Side-chain chemistry at a nanobody interface with a nucleoside-triphosphatase

A surface that mixes exposed hydrophobic groups with charged ones poses a double problem: a binder has to cover the greasy parts without stranding polar groups away from water. This site on the mammalian cancer-related nucleoside-triphosphatase was such a surface, with tryptophan, phenylalanine and leucine set among acidic and basic residues on helices and loops. All structures and binding effects described here were computed rather than measured, and may be mistaken.

The target sequence: MARHVFLTGPPGVGKTTLIQKASEVLKSSGVPVDGFYTQEVRQGGRRIGFDVVTLSGLRGPLSRVGAGPPPGTWECRVGQYVVDLTSFEQLALPVLDAGVRSSPGPRVCVIDEVGKMELFSQPFVQAVRQTLAAPGTVVLGTIPVPKGKPLAFVEEIRSRADVQVFSVTKENRNHLLPDIVRCVQSGGK

The starting nanobody: DVQLVESGGGLVQAGGSLRLSCAASGFTLRRYVMYWGRQAPGKGREWVSGILGKDDTAAYASSVKGRFTISRDNAKNTLYLQMNNLKPEDTALYYCARNTIVGRRSEFYWGQGTQVTVSS

Residues are numbered sequentially along each chain, not by an antibody scheme. In the starting model, the binder's CDR1 loop met target Trp74, Phe120 and Gln122, while CDR2 reached from target Phe120 to the region around Leu151. CDR3 lay against target Pro123 and Gln126 and made polar contacts with Glu89 and Asp97. Binder Phe108 and the framework residues Trp47 and Trp110 gathered around target Trp74. Each variant was made from the best design up to that point, called the baseline, and compared with it.

Lys54Phe, in CDR2, was computed to be favorable. The lysine had formed a salt bridge with target Glu156, but had also sat near the positive charge of target Arg129. The phenylalanine only grazed target Arg129 and Ala152, so relief of repulsion seemed a likelier explanation than new packing. Phe54 entered the baseline.

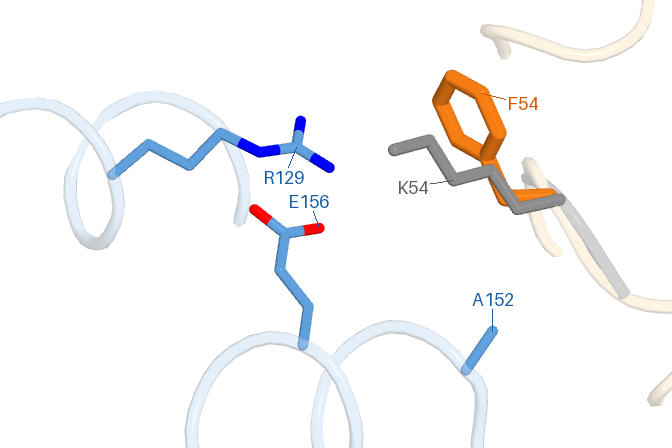
Lys54Phe beside target Arg129, Ala152 and Glu156, with the old side chain in gray, the new one in orange and target residues in blue. Only one of the repeated predictions is pictured each time, with dashes for its possible hydrogen bonds; the text follows the consensus of the predictions, so the two can differ.

With Thr57Asn + Asn99Ser, the modelled interaction got much stronger. In CDR2, Thr57 had rested against target Lys116 and Leu151; Asn57 lay against target Lys149 and Leu151 and hydrogen-bonded to the backbone of Pro150. The backbone of binder Ala58 also gained a bond to target Lys116. In CDR3, Ser99 gave up the asparagine's bond to the target Phe120 backbone and scarcely reached Gln122. The new CDR2 bonds may have helped, but neither mutation was tested alone. Both were carried forward.

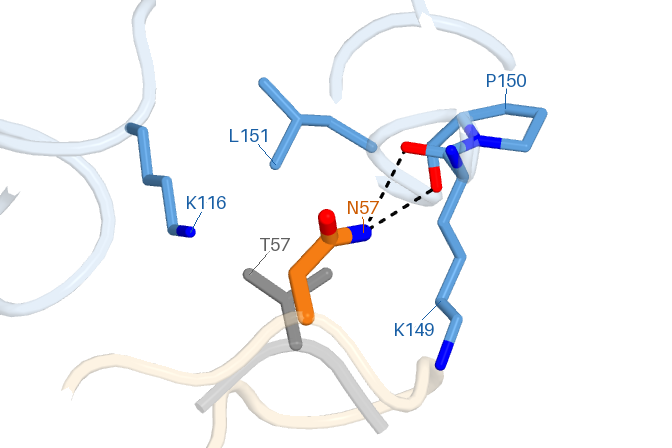
Thr57Asn among target Lys116, Lys149, Pro150 and Leu151.

Tyr35Phe + Ser106Glu made the nanobody far less likely to bind, by the model. Tyr35 in CDR1 had touched target Trp74 and Phe120 and bonded to the latter's backbone, while Ser106 in CDR3 had hydrogen-bonded to target Glu89. The variant could not be placed reliably on the target. Removing the tyrosine hydroxyl and bringing two carboxylates together were both plausible costs, and the baseline stood.

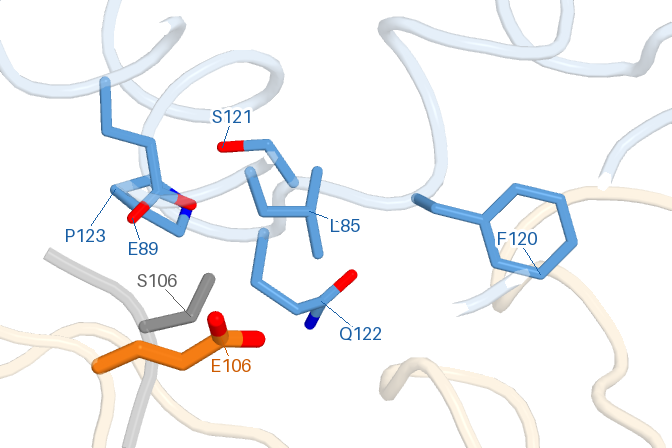
Ser106Glu overlaid on the baseline complex, near target Leu85, Glu89 and Pro123.

Asn57Ile was computed to be strongly unfavorable and was dropped. Isoleucine kept the contacts with target Lys149 and Leu151 and added one with Lys116, but could not hydrogen-bond to the Pro150 backbone. Binder Asp56 also lost its packing against target Lys149. A branched, wholly nonpolar side chain may have been a poor fit between two lysines.

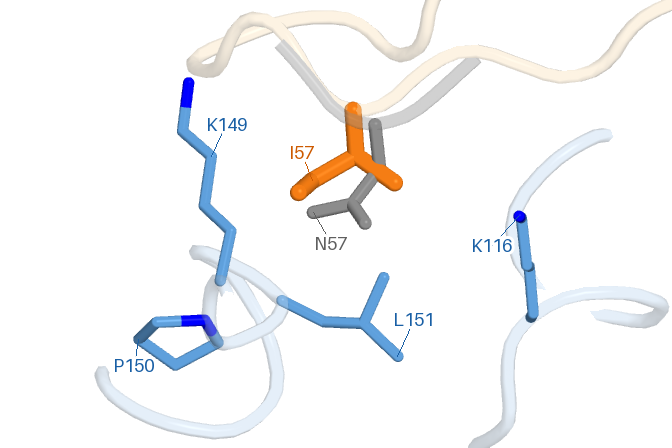
Asn57Ile with target Lys116, Lys149, Pro150 and Leu151.

Ser99Gly + Phe108Asn, both in CDR3, greatly weakened the modelled interaction and was set aside. Ser99 had only brushed target Gln122, whereas Phe108 had leaned on target Trp74. No dependable complex emerged. A small amide would probably cover the tryptophan poorly, and glycine may have loosened the loop, but the effects could not be separated.

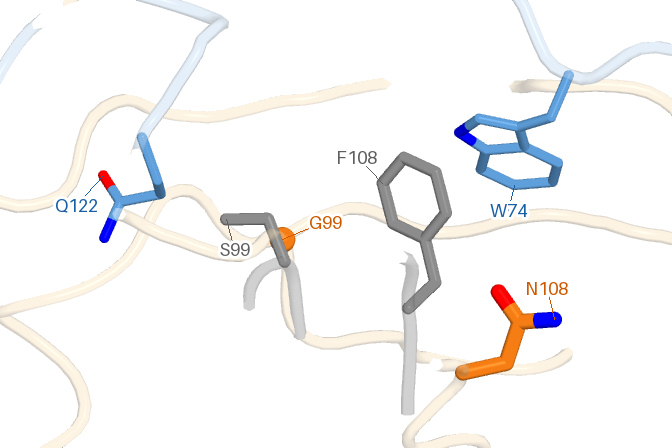
Ser99Gly + Phe108Asn superimposed on the baseline complex, with target Trp74 and Gln122.

For Gly50Arg + Ile101Thr, the model made binding much less likely. Gly50 in CDR2 had been just within reach of target Phe120, and Ile101 in CDR3 had spanned target Gln122, Pro123 and Gln126. The variant's position was too uncertain to assign contacts. Arginine may have lacked room, or threonine may have offered too little hydrophobic surface. Neither was kept.

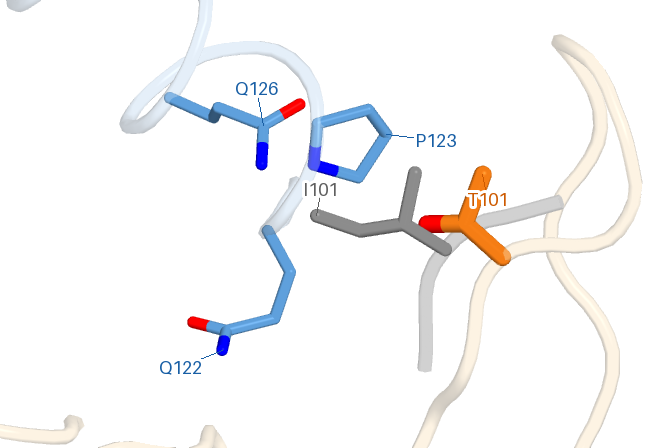
Ile101Thr overlaid on the baseline complex, beside target Gln122, Pro123 and Gln126.

Asn57Tyr left the modelled interaction about unchanged. The ring lay against target Lys116, Phe120 and Leu151, and binder Asp55 gained contact with that leucine. The hydrogen bond to target Pro150 disappeared, as did the one from binder Ala58 to target Lys116. Those bonds were thus dispensable here, perhaps because broad aromatic contact compensated in a way isoleucine could not. The baseline retained Asn57.

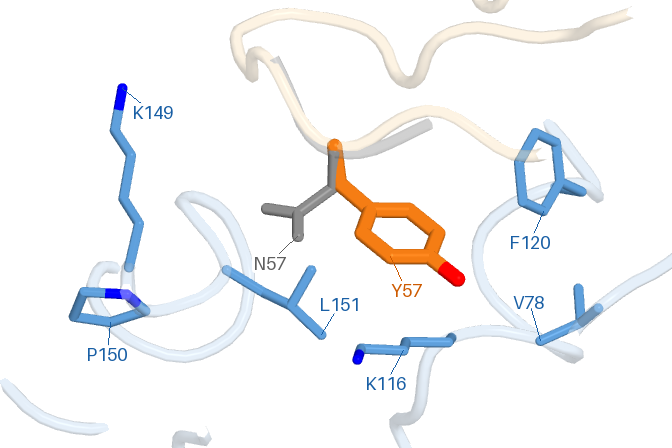
Asn57Tyr among target Lys116, Phe120, Pro150 and Leu151.

Ile101Leu + Ser106Arg was computed to be highly unfavorable. Leu101 touched only target Pro123, losing Gln122 and Gln126. Arg106 exchanged the serine's hydrogen bonds to target Glu89 for a salt bridge and reached target Leu85. Elsewhere, binder Tyr35 lost packing with target Phe120, and binder Arg104 with target Leu93. A new charge pair apparently could not offset the poorer fit, and the baseline was unchanged.

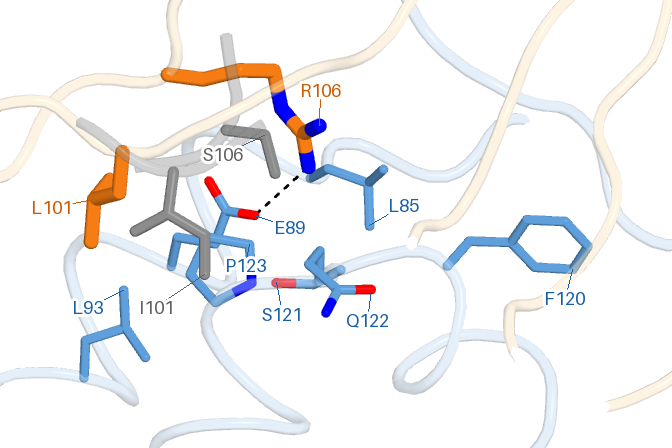
Ile101Leu + Ser106Arg with target Leu85, Glu89, Gln122 and Pro123.

After Tyr35Leu + Ile101Leu, the modelled interaction was far weaker, and neither mutation was retained. The prediction gave no trustworthy arrangement of the partners. Leucine at 35 could not reproduce the tyrosine's bond to target Phe120 or its aromatic face against Trp74. At 101, moving the branch point may have spoiled the fit along target Gln122, Pro123 and Gln126.

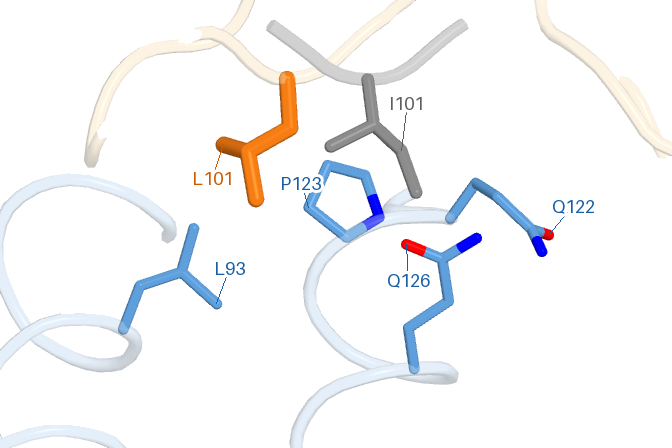
Ile101Leu near target Leu93, Gln122, Pro123 and Gln126.

Asp55Gly + Ile101Gly was much less likely to bind, by the model, and was discarded. Asp55 in CDR2 had touched target Ala152 and hydrogen-bonded to its backbone, and Ile101 had covered the helix around target Pro123. The variant found no well-defined position. Glycine removed both side chains and probably made both loops more flexible.

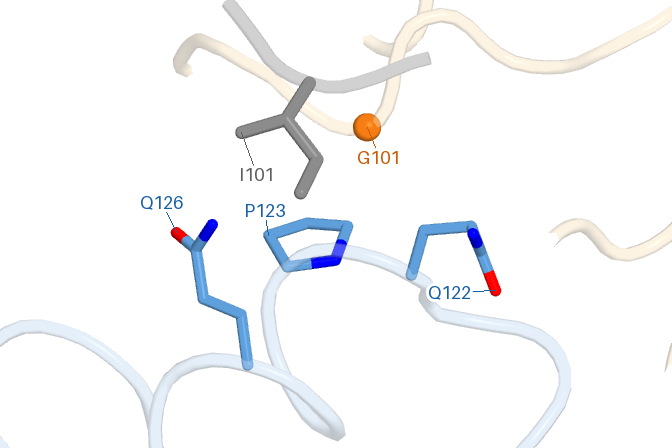
Ile101Gly superimposed on the baseline complex, with target Gln122, Pro123 and Gln126.

Asn57Asp + Ser106Val came out strongly unfavorable in the computation. Asp57 formed a salt bridge with target Lys116 but let go of Lys149, Pro150 and Leu151. Val106 touched target Glu89 and Pro123 without the serine's hydrogen bonds, and binder Arg31 lost its backbone bond to target Gln122. Either mutation could have been responsible, and both were left behind.

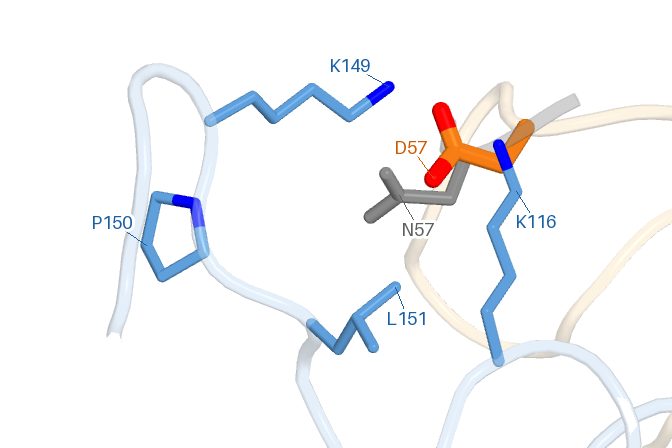
Asn57Asp beside target Lys116, Lys149, Pro150 and Leu151.

Asn57Glu + Ala59Gln made the modelled interaction much weaker, so the baseline held. Asn57 had bonded to target Pro150, and the methyl group of Ala59, also in CDR2, had nestled against target Val78 and Phe120. No reliable structure showed where the replacements went. Longer polar side chains may have crowded this partly hydrophobic area.

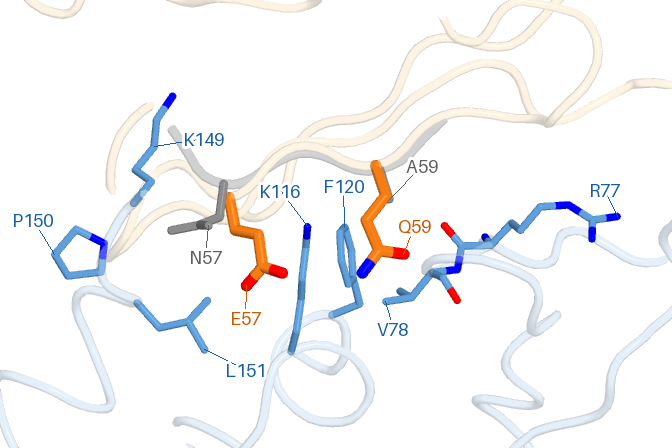
Asn57Glu + Ala59Gln overlaid on the baseline complex, with target Val78, Lys116, Phe120 and Pro150.

Ser106Ile alone left the nanobody far less likely to bind, by the model, and was not adopted. Where serine had bonded to target Glu89 through both backbone and side chain, isoleucine made no consistent contact. The binder shifted, its Tyr35 losing packing with target Phe120 and its Trp47 with target Arg77. This suggested that position 106 suited a small hydrogen-bond donor, in keeping with the paired variants containing glutamate, arginine or valine.

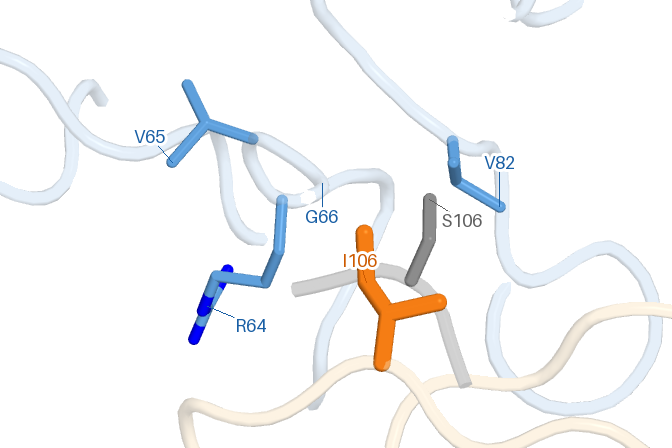
Ser106Ile, with the baseline binder superimposed on the variant complex, near target Arg64, Val65, Gly66 and Val82.

Ala59Trp was computed to be very unfavorable, and alanine stayed. The contacts with target Val78 and Phe120 gave way to a complex too uncertain to interpret. Although tryptophan matched those neighbors in hydrophobicity, it was probably too large for the space, as glutamine may also have been.

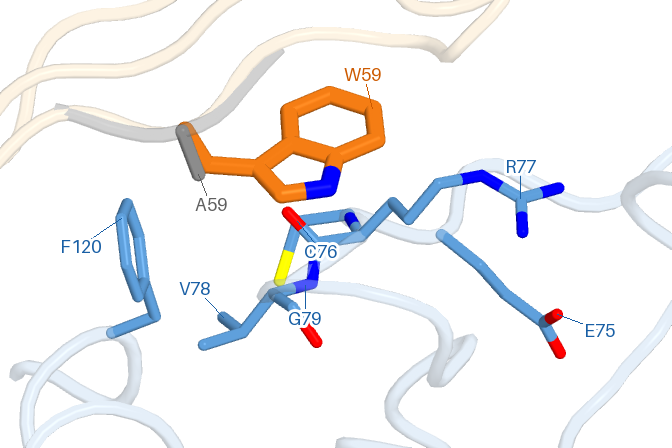
Ala59Trp overlaid on the baseline complex, beside target Arg77, Val78 and Phe120.

Arg31Asp + Val33Thr, in CDR1, was about as likely to bind as the baseline, by the model. Position 31 bonded to target Gln122 through its backbone, which may explain why reversing the charge was tolerated. Thr33 kept the valine's contact with target Phe120 but lost that with Gln122, while binder Ser99 gained a hydrogen bond to the same glutamine. The pair was not taken up.

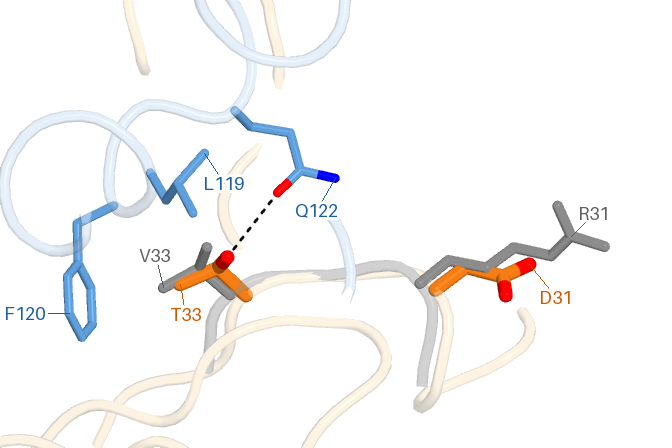
Arg31Asp + Val33Thr with target Leu119, Phe120 and Gln122.

With Arg31Asp + Phe108Leu, the modelled interaction got stronger, and both mutations were kept. Asp31 preserved the backbone bond to target Gln122, Leu108 took over the phenylalanine's contact with target Trp74, and binder Phe54 settled against target Arg129. Such modest changes did not clearly explain the gain, and neither mutation had been isolated.

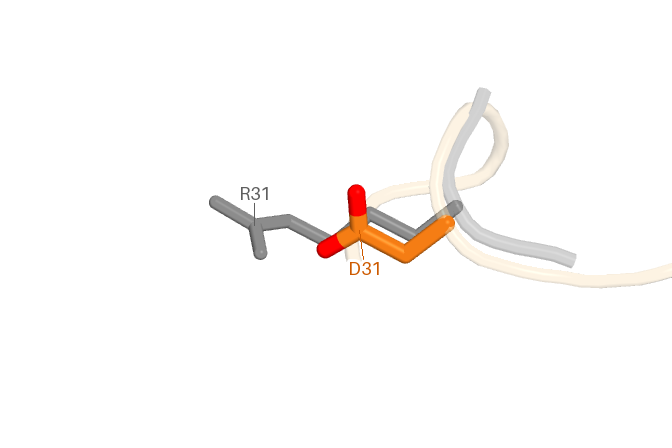
Arg31Asp, with no target residue near enough to be shown.

The best design overall carried Arg31Asp + Lys54Phe + Thr57Asn + Asn99Ser + Phe108Leu. By the model it was far more likely to bind than the start, and its interface was predicted with confidence.

Its sequence: DVQLVESGGGLVQAGGSLRLSCAASGFTLRDYVMYWGRQAPGKGREWVSGILGFDDNAAYASSVKGRFTISRDNAKNTLYLQMNNLKPEDTALYYCARSTIVGRRSELYWGQGTQVTVSS

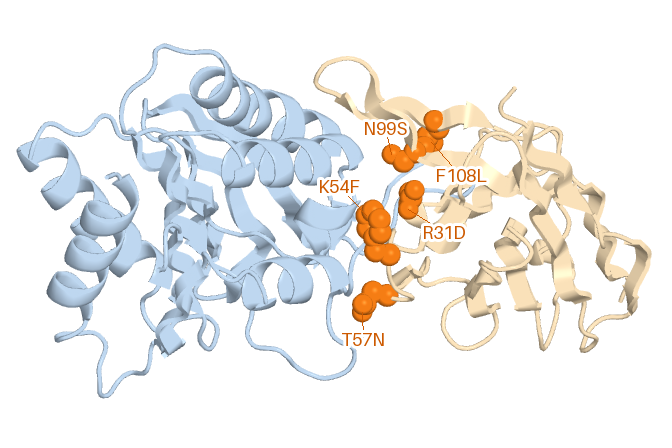
The final complex, with the target in pale blue, the binder in pale orange and side chains that differ from the start as orange spheres.

Taken together, the predictions favored hydrophobic cover for the target's exposed rings. Binder Tyr35, Trp47, Trp110 and a leucine or phenylalanine at 108 surrounded target Trp74, while binder Val33, Tyr35, Leu52 and a small Ala59 met target Phe120. Binder Ile101 covered the helix at target Pro123. Every variant that replaced Tyr35 or Ile101 fared much worse in the model, although each carried a second mutation.

Around that core, the predictions favored well-placed polar groups: binder Ser106 facing target Glu89, binder Arg104 paired with target Asp97, and binder Asp55 and Asn57 bonding to the target backbone at Ala152 and Pro150. Tyrosine served about equally at 57, phenylalanine was preferred to lysine at 54 beside target Arg129, and position 31 accepted either charge. The predictions argued against bulk at 59 or 106, isoleucine at 57, and trading a close, hydrogen-bonded fit for a new salt bridge.